A binder for the carrier domain of AsqK, a nonribosomal peptide synthetase from Emericella nidulans, faced two kinds of chemistry in a small space. At the site in question, greasy side chains on helices lay beside an arginine, a histidine and a pair of serines. Covering nonpolar surface generally pays, but any polar group buried along the way needs a partner to replace the water it loses.

Target sequence: AFTSEIERAVWEEFTGVLGREVGVADSFFRNGGHSLMAIRLVSRINKRLSSALSVSELFRYPTVSGLAQHLQGLG

Starting nanobody: QLQLVESGGGLVQPGGSLRLSCEASGFISGILSMGWYRQAPGKQRELVAFIHIGGITNYADSVKGRFTISRDNAKNTVYLQMNSLRPEDTAIYYCAALFSRGSDDRLYWGKGTPVTVSS

In silico complex, binder last:
């Protein structure tokens, strides 16, 4: 179960970009995420959540749960 | 302001090997990953291999076990060791670097180095 609507949204975007479901603790980059996908993922999340993530933040928080917590902390 | 220069392409027989190099220069501190995409005649550009900050690698399924990507951080250079080459590996190989500084995210591309695998 997801801990927040932000976590569900991030999970859905991970799934869409990777083309398969991953666990909330699974790393984007260890599950087939490469550089073009990373740019696309961040763009999709920013559009959906009206956020301003950079790709460097995805590298710092590469899991659904970690990135979602980061996004919640940004307000 | 980020420049990528590939080398090592050429003509090789099936079963042979090549080693591609890509050196980055300019504003290299923003590079998060480097690697290779390729484009064969009449096909879309596709992933070959990438190495990310922290050492995580991605490979296309078609090259796993035959190609190895590595990085020399001191030289800001990535290498692609291509073994057991096949005619279907024939393509222009493009070095690419994922760059991020502030909110400026982009993928930089080299000019490409042709690789031909043919008898």
């Amino acid at each position: 179960a997801f801990t927040s609507e932000i976590e569900r949204a991030v999970w859905e975007e991970f799934t869409g970009v990777l083309g398969r479901e991953v666990g909330v603790a699974d790393s984007f980059f260890r599950n087939g995420g490469h550089s073009l996908m990373a740019i696309r993922l961040v763009s999709r999340i920013n559009k959906r959540l009206s956020s301003a993530l950079s790709v460097s933040e995805l590298f710092r928080y590469p899991t659904v749960s970690g990135l979602a917590q980061h996004l919640q902390g940004l307000g | 302001q980020l420049q990528l220069v590939e080398s090592g392409g050429g003509l090789v027989q099936p079963g042979g090997s090549l080693r591609l190099s890509c050196e980055a220069s300019g504003f290299i501190s923003g590079i998060l990953s480097m690697g290779w995409y390729r484009q064969a005649p009449g096909k879309q550009r596709e992933l070959v291999a990438f190495i990310h900050i922290g050492g995580i690698t991605n490979y296309a399924d078609s090259v796993k076990g035959r190609f190895t990507i590595s990085r020399d951080n001191a030289k800001n250079t990535v290498y692609l060791q291509m073994n057991s080459l096949r005619p279907e590996d024939t393509a222009i190989y493009y070095c690419a670097a994922l760059f991020s500084r502030g909110s400026d995210d982009r993928l930089y591309w080299g000019k490409g180095t042709p690789v031909t695998v043919s008898s």

All structures and outcomes here were computed, and none was checked by experiment. Residues are numbered sequentially along each chain, with no antibody scheme. A script chose the mutations, and each mutant was compared with the best design so far, called the reference.

In the starting model, nanobody residues L32, L98 and L107 shared a hydrophobic patch formed by target L36, I39, V55 and F59. Framework residues Y37 and L47 met target H34, while CDR2 reached across to target F29 and R30.

## Mutant 1: S100D and L107D

With S100D and L107D in CDR3, the nanobody ranked far worse. S100 had hydrogen-bonded to the backbone of target S56, and L107 had rested on target L36. The mutant could not be placed reliably, so a penalty for burying charge near that patch is only an inference.

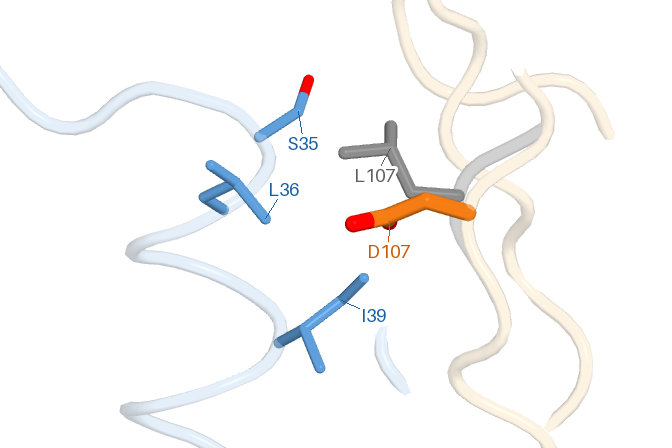
L107D overlaid on the reference pose, with the old side chain gray, the new one orange and target S35, L36 and I39 blue. Only one of the repeated predictions is pictured each time, with dashes for its possible hydrogen bonds; the description keeps to bonds found in a majority of the models.

## Mutant 2: F50E and G102L

F50E in CDR2 and G102L in CDR3 greatly improved predicted binding, and both were carried forward. Where F50 had simply leaned on target S35, E50 hydrogen-bonded to its side chain and backbone and also touched target H34. That serine begins a helix, where free backbone NH groups often welcome a carboxylate. L102 made no lasting contact, leaving the glutamate as the likelier cause.

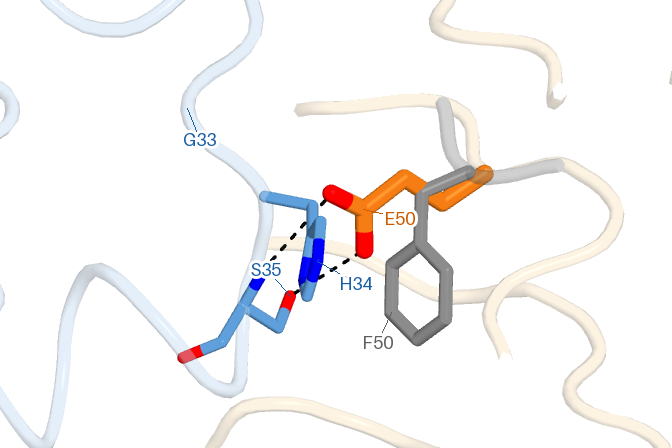
F50E beside target G33, H34 and S35.

## Mutant 3: G30N and I56E

The calculation favored G30N in CDR1 with I56E in CDR2, and this pair joined the reference. I56 had lain against target R30, whereas E56 formed a salt bridge with it. Nanobody position 30 had no stable contact before or after. Charge pairing plausibly helped, although the two mutations were not separated.

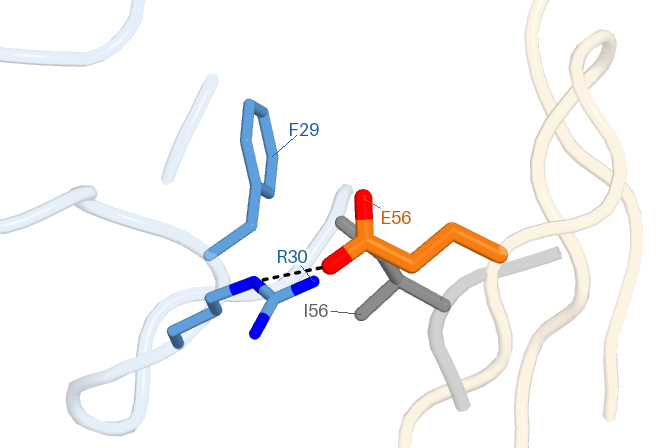
I56E with target F29 and R30.

## Mutant 4: S100R and L107N

Predicted binding was sharply reduced by S100R and L107N. They replaced the small serine bonded to the backbone of target S56 and the leucine covering target L36. No trustworthy pose emerged to show whether added bulk, added charge or lost hydrophobic surface was responsible.

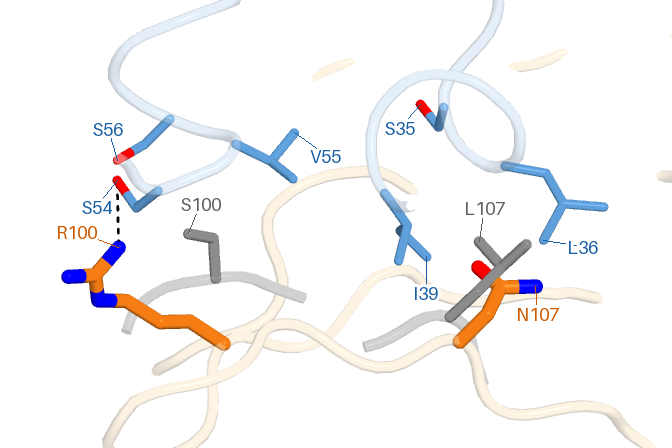
L107N and S100R with target S35, L36, I39 and S54 to S56.

## Mutant 5: H52R and R106N

Combining H52R in CDR2 with R106N in CDR3 gave a design that ranked worse. Arginine lay against target F29 and F59 as histidine had, and position 106 still only grazed target I39. The contacts did not explain the decline.

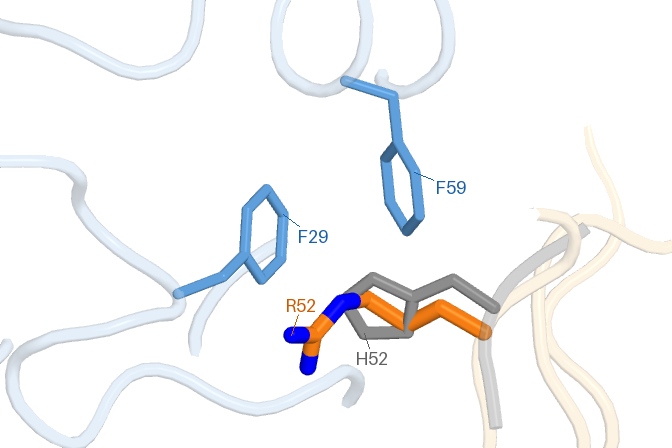
H52R next to target F29 and F59.

## Mutant 6: E50Q and E56Q

E50Q and E56Q were predicted to be strongly deleterious together. Q50 kept the hydrogen bonds to target S35, while Q56 exchanged the salt bridge to target R30 for a hydrogen bond and packing. Glutamine has nearly the shape of glutamate but no charge, which suggests that negative charge mattered at one or both positions.

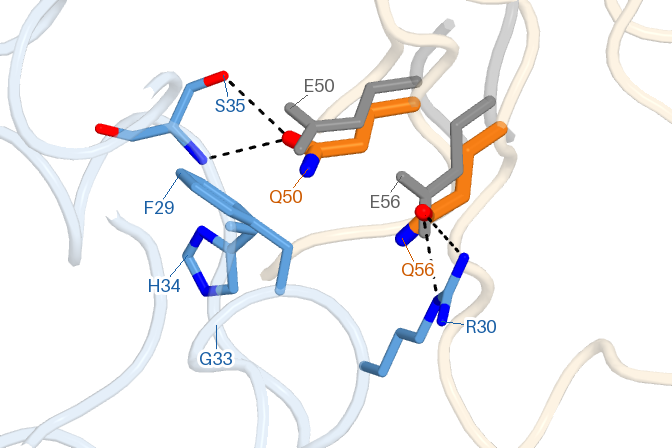
E50Q and E56Q with target F29, R30, G33, H34 and S35.

## Mutant 7: E50F and L102G

The reversions E50F and L102G ranked far worse. Phenylalanine lost the contact with target H34 and the hydrogen bonds to target S35, which it now merely brushed. Position 102 skimmed target S54 with either residue, so the contacts again pointed toward position 50.

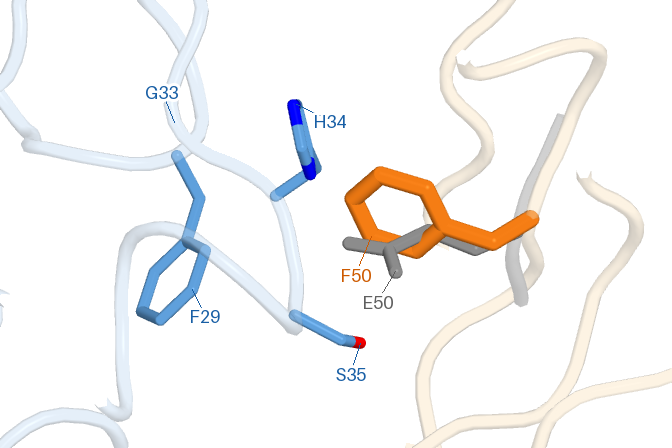
E50F near target F29, G33, H34 and S35.

## Mutant 8: S33R and R106Y

S33R in CDR1, paired with R106Y, was heavily disfavored. Nanobody S33 had hydrogen-bonded to target S35, while R106 had hardly reached target I39. Arginine may have been too large for the serine's place, but the modelled complex was too uncertain to tell.

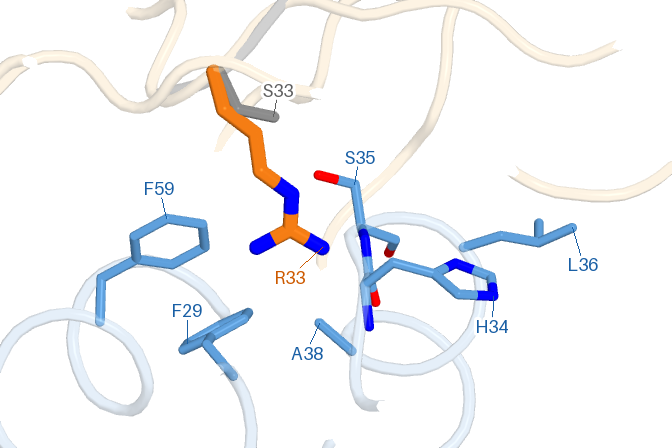
S33R overlaid on the reference pose, among target F29, H34, S35, L36, A38 and F59.

## Mutant 9: L32Y and L98G

Predicted binding fell steeply with L32Y in CDR1 and L98G in CDR3. L98 had touched target S35, I39, V55 and F59, and glycine kept none of those contacts. Y32 still met target V55 and F59 but lost target S56. A gap over the hydrophobic patch seems the likeliest cost, though the tyrosine may have contributed.

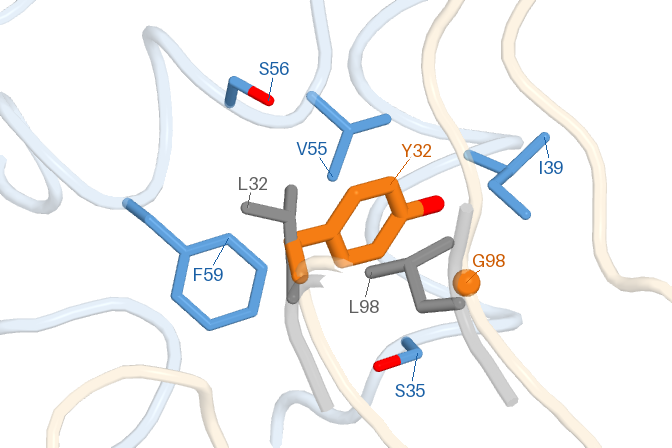
L32Y and L98G facing target S35, I39, V55, S56 and F59.

## Mutant 10: H52F and L107M

H52F with L107M was predicted to be neutral, so neither was kept. F52 preserved the contacts with target F29 and F59. M107 shifted from target L36 to S35 and I39, and nanobody W109 took up the contact with target L36. An aromatic ring at 52 and a flexible nonpolar chain at 107 appeared to be acceptable substitutes.

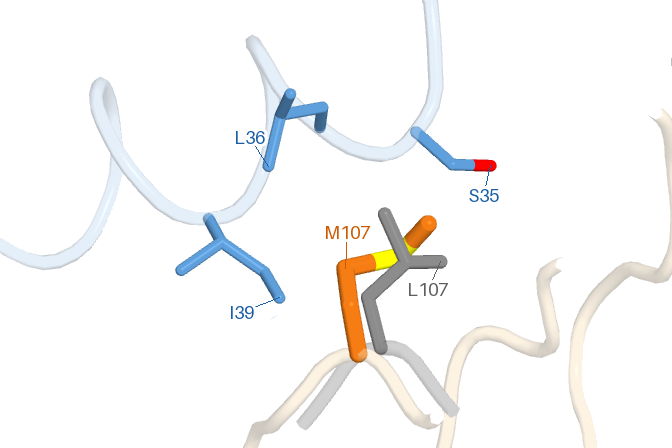
L107M beside target S35, L36 and I39.

## Mutant 11: N58I and L98N

The mutant carrying N58I in CDR2 and L98N ranked far below the reference. I58 gave up a hydrogen bond to the backbone of target G33 and settled against target H34. N98 scarcely reached target I39, V55 and F59, and nanobody S100 lost its bond to target S56. A polar amide was probably a poor cover for this greasy surface.

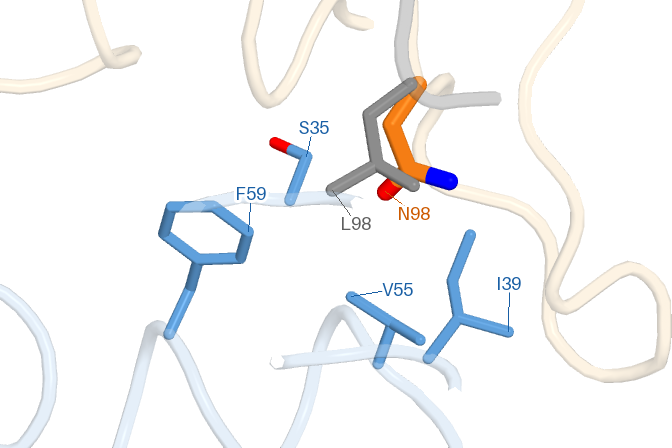
L98N with target S35, I39, V55 and F59.

## Mutant 12: E50D and L102V

E50D and L102V, each shortening a side chain, greatly reduced predicted binding. D50 still bonded to the side chain of target S35 but lost both its backbone and target H34. V102 lost only a marginal touch on target S54. Since the charge was retained, reach seemed to matter at position 50.

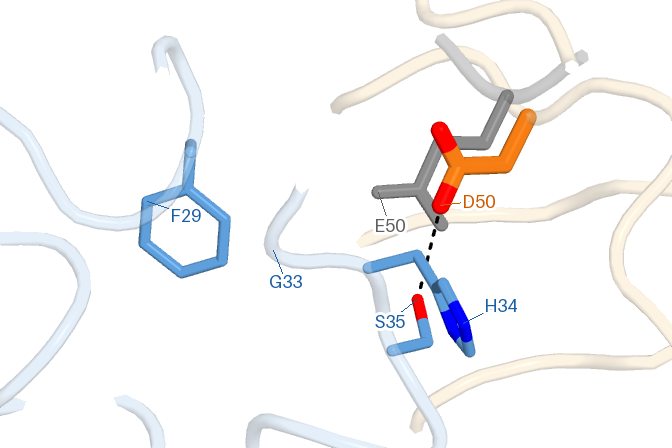
E50D alongside target F29, G33, H34 and S35.

## Mutant 13: D105Y and L107F

The calculation strongly disfavored the CDR3 pair D105Y and L107F. Y105 lay on target I39 and V55, without aspartate's contact with target S54 or its hydrogen bond to the V55 backbone. F107 covered target L36 and I39. Nearby, nanobody L98 lost target V55 and S100 lost its backbone bond, suggesting that the larger rings displaced the loop.

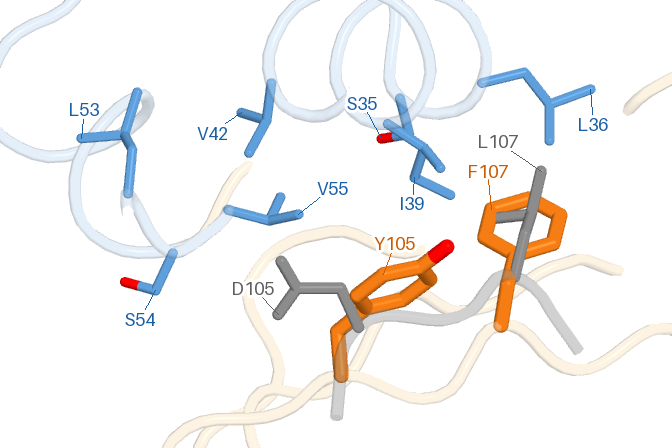
D105Y and L107F with target S35, L36, I39, V42 and L53 to V55.

## Mutant 14: S100T and L107R

Together, S100T and L107R were predicted to be highly deleterious. These positions had held the backbone of target S56 and the side chain of target L36, and no dependable model showed what replaced those contacts. A charge at 107 may have suited the nonpolar surface poorly, but threonine's extra methyl group could also have interfered.

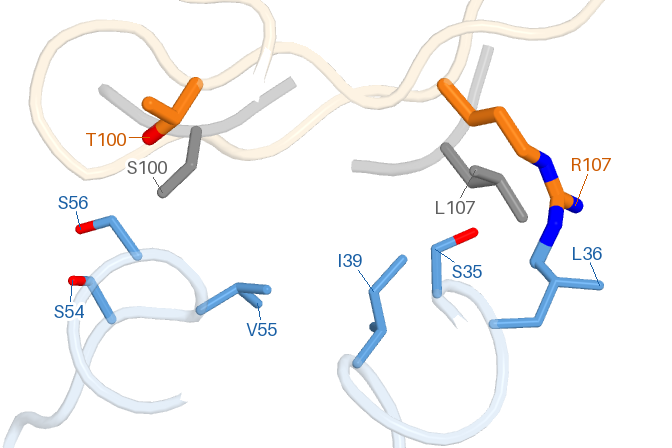
L107R and S100T near target S35, L36, I39 and S54 to S56.

## Mutant 15: S100G and L102E

S100G with L102E ranked worse. Glycine lost the hydrogen bond to the backbone of target S56 and only grazed target V55. E102 stayed at the fringe near target S54, as leucine had. The missing hydroxyl, or a looser loop, could account for the result.

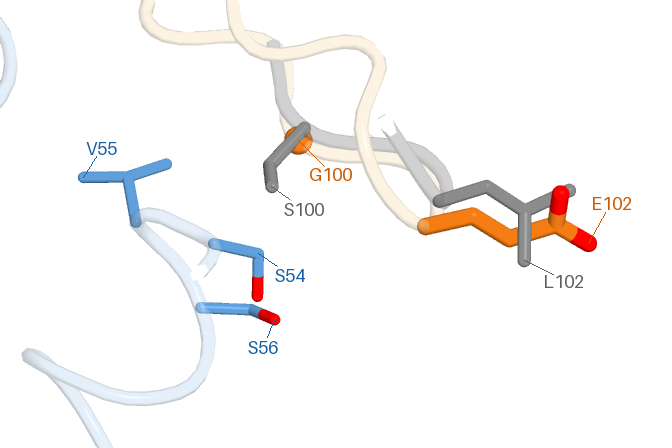
S100G and L102E beside target S54, V55 and S56.

## Mutant 16: E56D and L98I

Predicted binding was reduced by E56D and L98I. D56 retained the salt bridge with target R30. I98 kept target S35, I39 and V55 but missed F59, and nanobody S100 lost its hydrogen bond. Leucine's shape may therefore have mattered along with its greasiness, although the shorter acid was not ruled out.

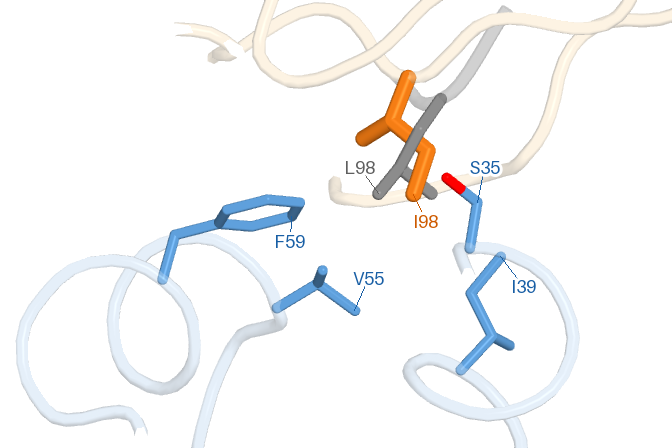
L98I with target S35, I39, V55 and F59.

## Mutant 17: E50F and E56I

Restoring the starting CDR2 through E50F and E56I was strongly disfavored. F50 touched target S35 without hydrogen bonds, and I56 lay against target F29 and R30 without a salt bridge. L102 was still present, so it could not sustain the earlier gains without the glutamates.

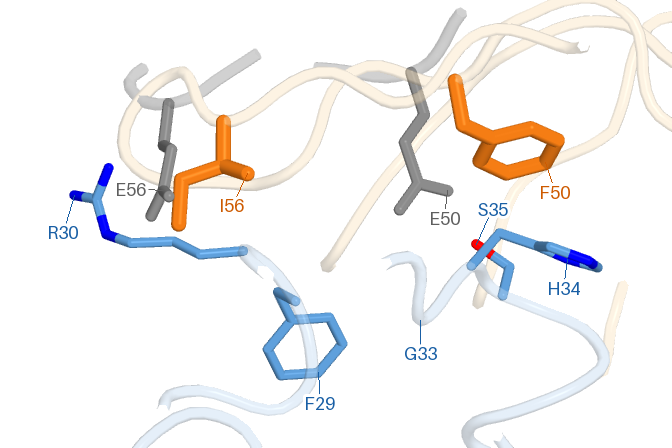
E50F and E56I facing target F29, R30, G33, H34 and S35.

## Mutant 18: E56I and L107I

E56I with L107I left predicted binding essentially unchanged, and the reference was retained. I56 traded the salt bridge for packing against target F29 and R30, while I107 spread across target S35, L36 and I39. Either the salt bridge was worth little or the added packing offset its loss. As the previous mutant also carried E56I, its large decline probably came mostly from E50F.

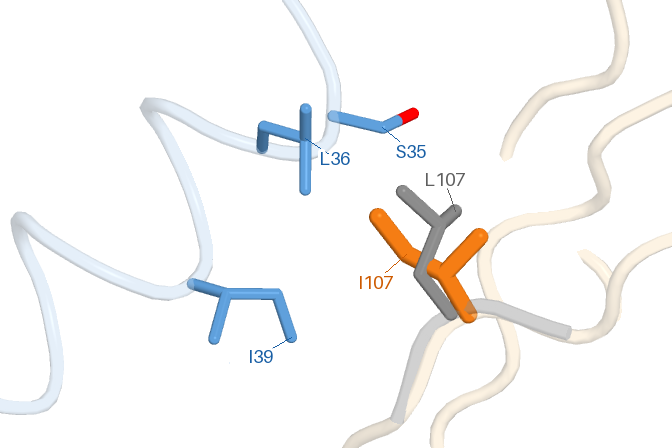
L107I against target S35, L36 and I39.

## The resulting design

The best design was mutant 3, which carried G30N, F50E, I56E and G102L. It ranked far better than the starting nanobody, and its interface was predicted with confidence.

Final sequence: QLQLVESGGGLVQPGGSLRLSCEASGFISNILSMGWYRQAPGKQRELVAEIHIGGETNYADSVKGRFTISRDNAKNTVYLQMNSLRPEDTAIYYCAALFSRLSDDRLYWGKGTPVTVSS

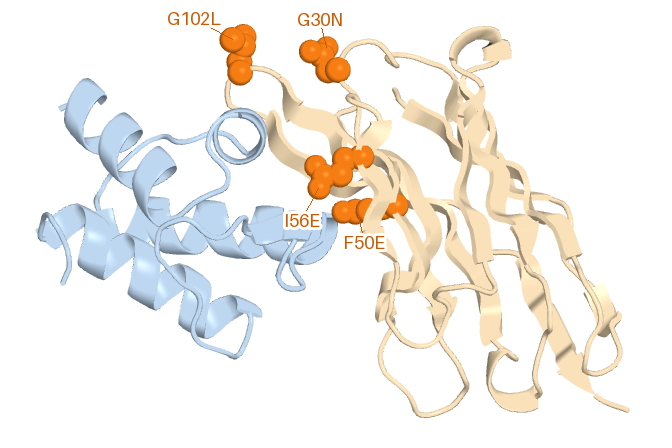
The final complex, with the target pale blue, the nanobody pale orange and side chains that differ from the start as orange spheres.

## What this target wants

The predictions most consistently favored glutamate at nanobody position 50, apparently as an acid long enough to bond with both the side chain and backbone of target S35. Every mutant that replaced it, whether with glutamine, aspartate or phenylalanine, ranked far worse, though always alongside a second mutation. Position 56 looked more forgiving: glutamate paired with target R30, but isoleucine did about as well when accompanied by L107I.

Over the target's hydrophobic patch, the calculation preferred leucine at nanobody position 98 and a medium-sized nonpolar residue at 107, whether leucine, methionine or isoleucine. Histidine or phenylalanine at 52 suited target F29 and F59. The favored designs also kept L32 and the small polar residues S33, N58, S100 and D105, which in the best design hydrogen-bonded to target S35 or the target backbone. Framework Y37 and L47 contacted target H34 but were never varied, while nanobody positions 30, 102 and 106 made little or no contact.

The predictions argued against pairs of mutations that put a polar or charged residue at 107, shrank or reshaped L98, or crowded bulky side chains into positions 33, 100 and 105.